Researcher: The target is the cAMP-binding domain of CRP or a regulatory subunit of cAMP-dependent protein kinases, from Actinomycetota.

Target sequence: MRLACPFVVVDGAAAPLDGRVRAALAASHLRGLPPGLTAALLEGARCVGVSAGDTMHRVGEDERHVELVVRGLVRVHASAPDGRTLTVRYCPLGALIGTLSLYAEPFVMPVTTQAVVDSELLAIRPGVVRGLADRDVRVARALLHELSERATAFAAEIGGSAFSTVRQRVGRHLLDLAAQCQQGPELVAPISQQELADAVGTVREVVVRTLRELRREGVLETGRHGVRILAPERLSAEAFRPPDGWNTGP

Starting minibinder: MAEEILREQSEIYRRLGISIDPKELIKAMKEVGLTDEEIKDVLKDNFPDFRKLSEEDWEEILR

Modeller: Every structure and binding outcome here is computed, and none is measured.

Researcher: True or false: I12→R/G33→D would cost the binder some binding.

Modeller: True, binding is predicted to drop. The mutations put charges in the binder's first helix and a loop. Neither design docks convincingly, so contacts cannot explain the loss, and the start remains the baseline.

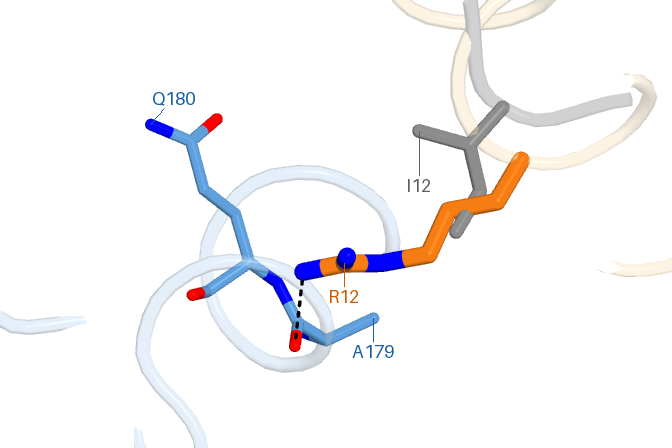
I12→R near target A179 and Q180, with the old binder laid onto the new pose; old side chains are gray, new ones orange and target residues blue. The close-ups each come from a single predicted structure, whose polar contacts are dashed; the text counts only contacts that most of the models share.

Researcher: How does E8→G/D45→E/D49→L bind compared with the baseline?

Modeller: More weakly, in the prediction. Glycine may loosen the binder's first helix, while the third gets a longer acid and the fourth loses one. The pose remains uncertain.

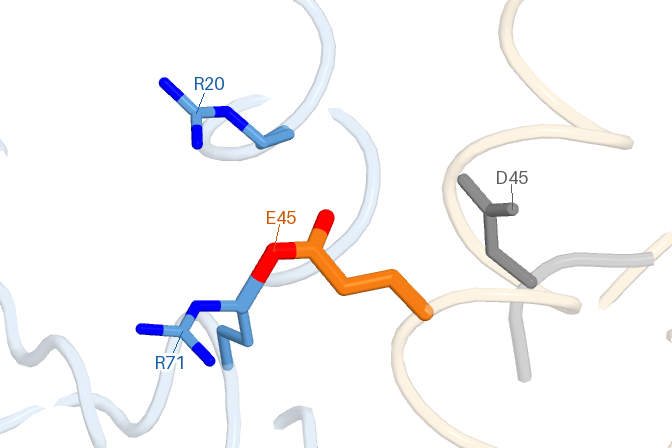
D45→E with target R20 and R71.

Researcher: Should L25→V/G33→R/E38→M/N46→S be avoided?

Modeller: As a set, yes: modelled binding drops. Valine and serine shorten helical side chains, and the other two mutations make the binder more positive. No reliable interface shows which matters.

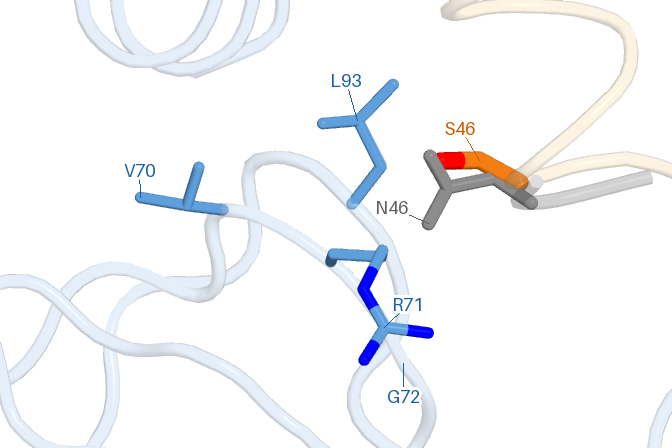
N46→S with target V70, R71, G72 and L93.

Researcher: True or false: I20→V/L25→D/V32→M/L34→H would weaken binding.

Modeller: True, as predicted. Two leucines, in the binder's second helix and the following loop, turn polar. That could cost packing, but the placement is too doubtful to tell.

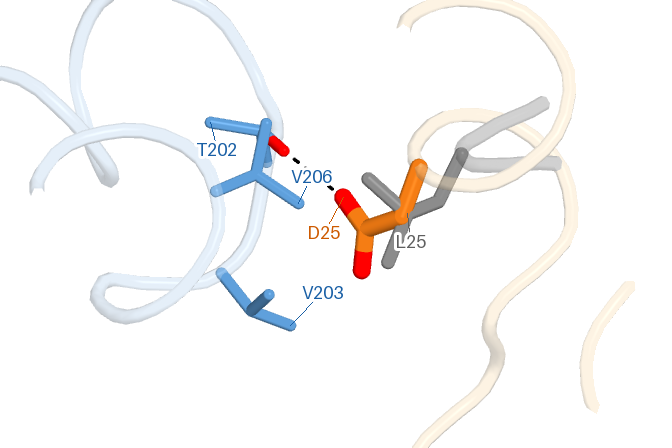
L25→D near target T202, V203 and V206, with the old binder laid onto the new pose.

Researcher: Describe how I12→P/Y13→F/L16→A/V32→K compares.

Modeller: It is expected to bind about as the baseline does, and is not kept. Proline usually disrupts a helix, so a tie between two uncertain poses hardly shows that the binder's first helix tolerates it.

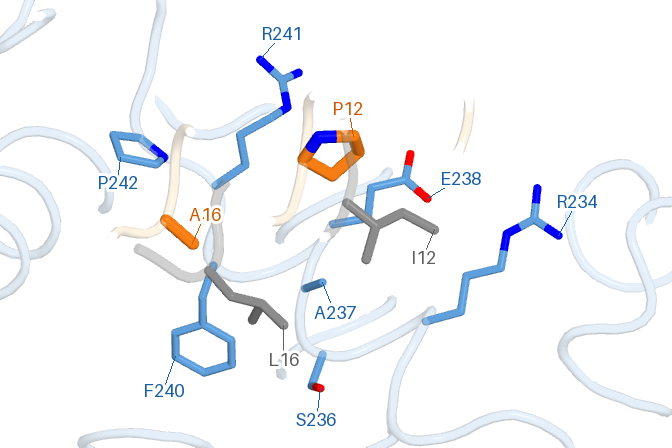
L16→A and I12→P with target S236, A237, F240 and R241.

Researcher: Should L34→Y/E38→D/F47→Y be avoided?

Modeller: Yes, computed binding falls. Two binder loops receive tyrosines and an acid in the third helix shortens, still without a dependable pose to explain the result.

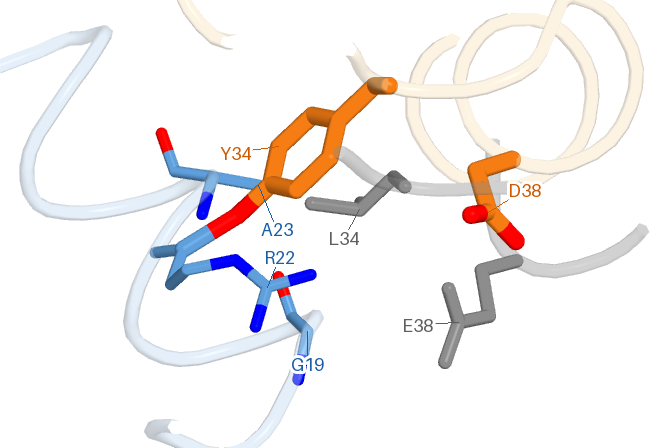
L34→Y and E38→D with target G19, R22 and A23.

Researcher: True or false: I18→D/V32→F/N46→L/P48→N would lose binding.

Modeller: True in the model. A binder loop gains a charge, two helices gain hydrophobic bulk and another loses a proline. Docking stays unresolved, and the start is still the baseline.

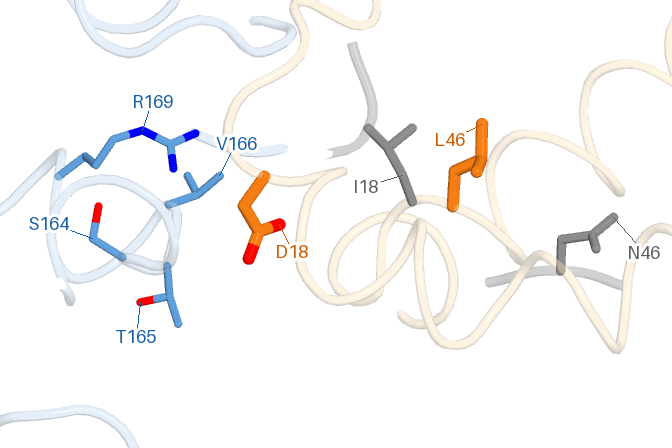
I18→D and N46→L near target S164, T165, V166 and R169, with the old binder laid onto the new pose.

Researcher: How does I18→G/I20→F/M29→F compare?

Modeller: It is predicted to bind far more tightly, and becomes the baseline. A definite pose appears. Binder F20, in a loop, rests against target A27, S28 and R31, while F29, in the second helix, covers target A23 and A26. Those small alanines plausibly leave room for broad rings to lie close. Binder G18 only grazes target P92 and may help the loop turn. The three mutations share the credit.

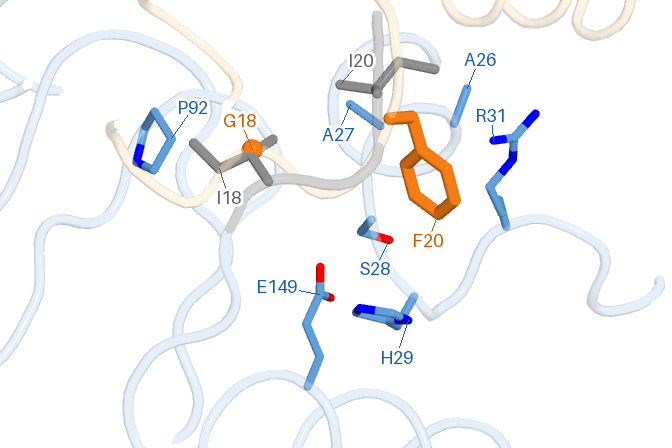
I20→F and I18→G with target A26, A27, S28, H29, R31 and P92.

Researcher: Should E8→R/G33→N be avoided?

Modeller: No, the pair boosts predicted binding and is carried forward. Binder position 33 goes from brushing target R22 to forming a backbone hydrogen bond with it, which may secure that loop. Binder R15 also moves away from the like charge of target R241. Position 8 makes no lasting contact either way.

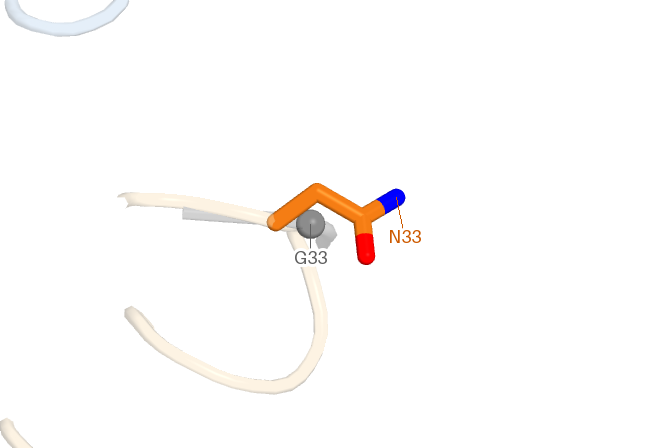
G33→N, with no target residue close enough to draw.

Researcher: True or false: R15→S/E24→N/L34→V would cost binding.

Modeller: True, the predicted loss is large, and the pose becomes unreliable. Binder L34 lay against target R22 and A23, which shorter valine may struggle to reach. Binder E24 had little contact and R15 none that persisted, though indirect effects are possible.

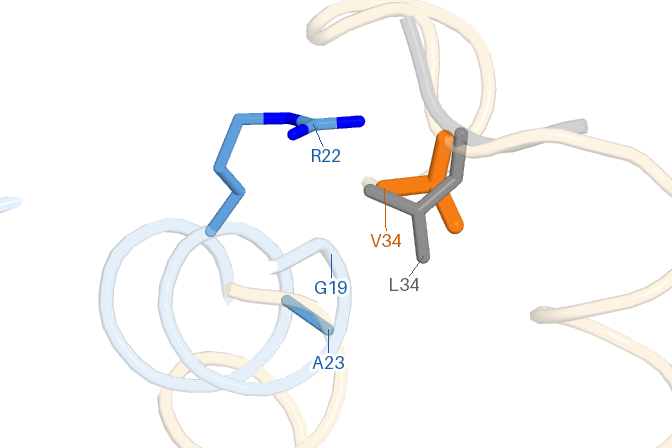
L34→V with target G19, R22 and A23, the variant laid onto the earlier design's pose.

Researcher: Describe the binding of P22→L/K27→E/S54→T/E55→D against the baseline.

Modeller: It is modelled as tighter, and becomes the new baseline. None of these binder positions holds a steady target contact before or after, so contacts do not explain the gain. The first two might affect how the second helix sits.

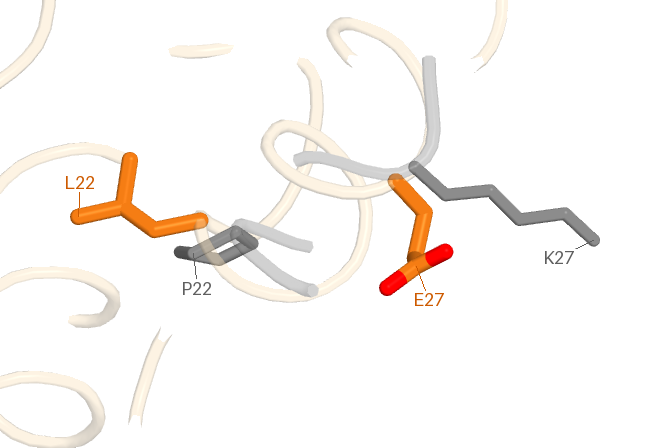
P22→L and K27→E, with no target residue close enough to draw.

Researcher: Should F20→L/L25→K be avoided?

Modeller: Yes, expected binding drops sharply. Binder L20 keeps target R31 but loses A27, and neighbouring binder S19 loses its hydrogen bonds to target H29 and E149. Binder K25 still meets target A27 and adds a hydrogen bond to its backbone, apparently without compensating. The ring may have been holding the loop in place.

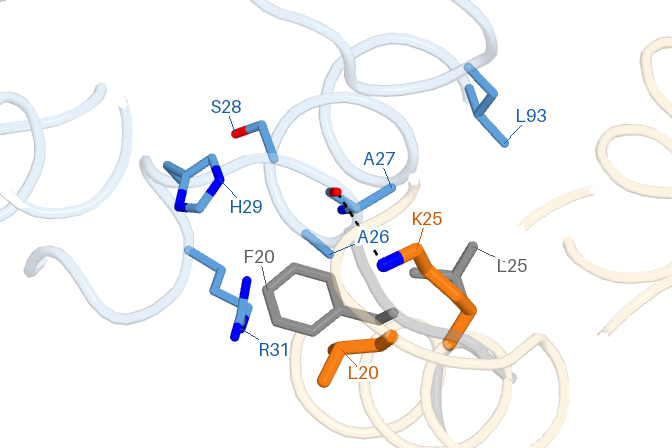
F20→L and L25→K with target A27, S28, H29 and R31.

Researcher: True or false: Y13→L/R15→K/L25→A/A28→V would reduce binding.

Modeller: True, and by a lot in the prediction. Binder Y13 lay over target P92 and L93 and hydrogen-bonded to the L93 backbone. Leucine, lacking the ring and hydroxyl, keeps only P92. Binder A25 no longer reaches target A27, and K15 only skims target A237. Binder V28 gains packing against target A26, but the losses seem to outweigh it.

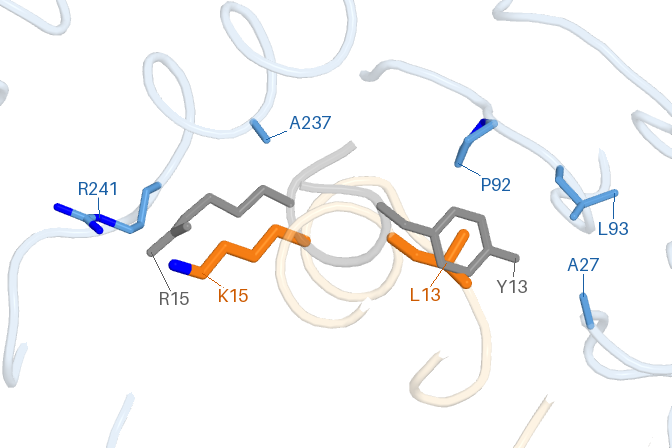
Y13→L and R15→K with target P92, L93, A237 and R241.

Researcher: How does I12→Y/S19→P/E24→R/F29→M compare?

Modeller: Its computed binding is much weaker. Proline at binder position 19 cannot supply serine's hydrogen bonds to target H29 and E149. Binder M29 keeps target A23 but gives up A26, Y12 loses isoleucine's contact with target E233, and R24 makes no stable contact. Any of these could contribute.

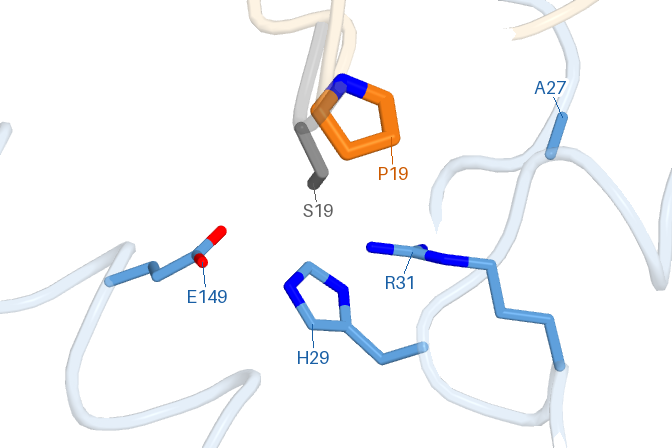
S19→P with target A27, H29, R31 and E149.

Researcher: Should I12→H/R15→H/L16→F/E38→V be avoided?

Modeller: Yes, predicted binding falls steeply. The binder's first helix finds new partners: H12 meets target A179, H15 hydrogen-bonds to target D176, and F16 keeps target Y90 while adding D176, L177 and Q180. However, valine cannot form binder E38's salt bridge to target R22, and binder V32 and N33 lose contacts with that arginine too. This suggests the hold on R22 matters more than the added contacts.

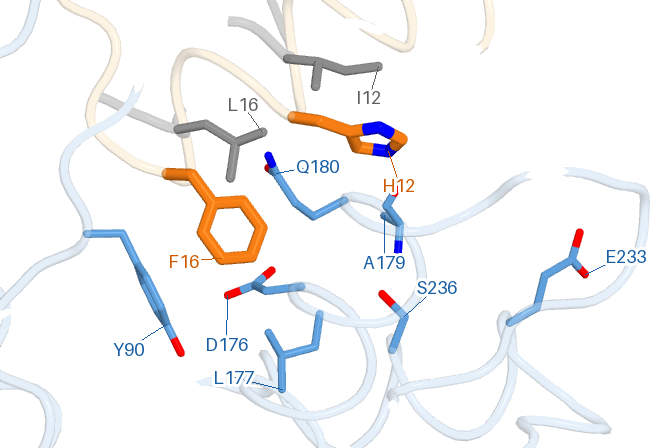
L16→F and I12→H with target Y90, D176, L177, A179, Q180 and E233.

Researcher: True or false: E24→R/V32→T would sacrifice binding.

Modeller: True, the model shows a large loss and no trustworthy pose. Binder V32 nestled against target R22 and A26, with a backbone hydrogen bond to R22. Threonine has a similar shape but puts a hydroxyl into that packing. Binder R24 could also repel nearby target R31, so the cause is ambiguous.

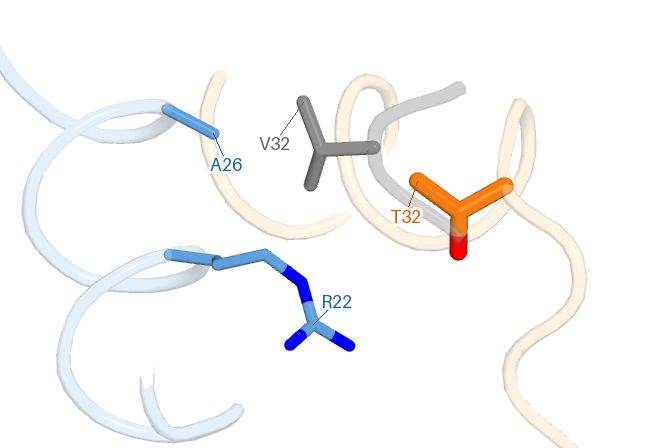
V32→T with target R22 and A26, the variant laid onto the earlier design's pose.

Researcher: Describe how Y13→K/G17→A/F20→L compares with the baseline.

Modeller: It is predicted to bind far more weakly, and the pose shifts. Binder K13 loses tyrosine's hold on target P92 and L93, L20 again misses target A27, and A17 may constrain the loop. Binder L16 also leaves target Y90, and S19 loses its hydrogen bond to target H29. Both variants carrying F20→L fare badly, although neither isolates it.

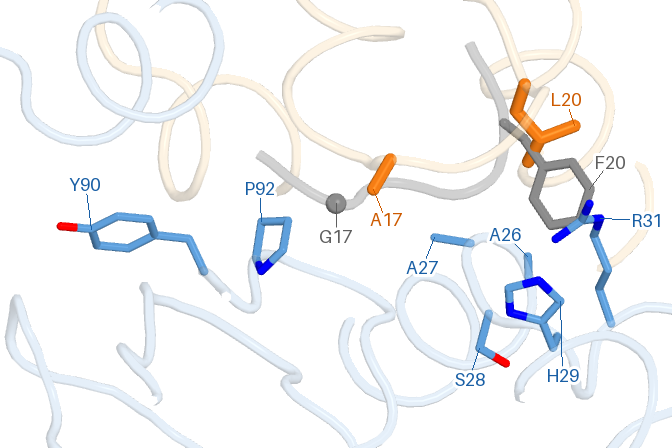
F20→L and G17→A with target A27, H29, R31, Y90 and P92.

Researcher: Which design is best overall, and what does this target want?

Modeller: The best combines I18→G/I20→F/M29→F, E8→R/G33→N and P22→L/K27→E/S54→T/E55→D. It has a confident modelled interface and far better predicted binding than the start.

Final sequence: MAEEILRRQSEIYRRLGGSFDLKELIEAFKEVNLTDEEIKDVLKDNFPDFRKLTDEDWEEILR

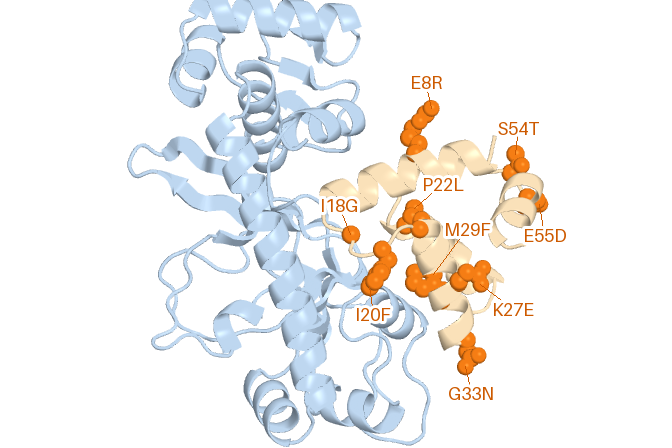
The final complex, with the target pale blue, the binder pale orange and side chains that differ from the start as orange spheres.

The predictions favor hydrophobic cover over the target's helical A23, A26 and A27, supplied by binder F20, L25, F29, V32 and V42. Around target R22, they favor nonpolar packing from binder V32 and L34, backbone hydrogen bonds from V32 and N33, and an acid at 38.

They also favor a small hydrogen-bonding residue at binder position 19 for target H29 and E149, tyrosine at 13 for target P92 and L93, and leucine at 16 against target Y90. Binder D45 and N46 extend the interface to target R71, with N46 hydrogen-bonding to the backbone of target G72.

The predictions argue against replacing the binder's rings at 13, 20 and 29, putting proline at 19, shrinking or polarizing its hydrophobic contacts, or giving up the hold on target R22. Because every variant combines mutations, each single-position preference remains an inference.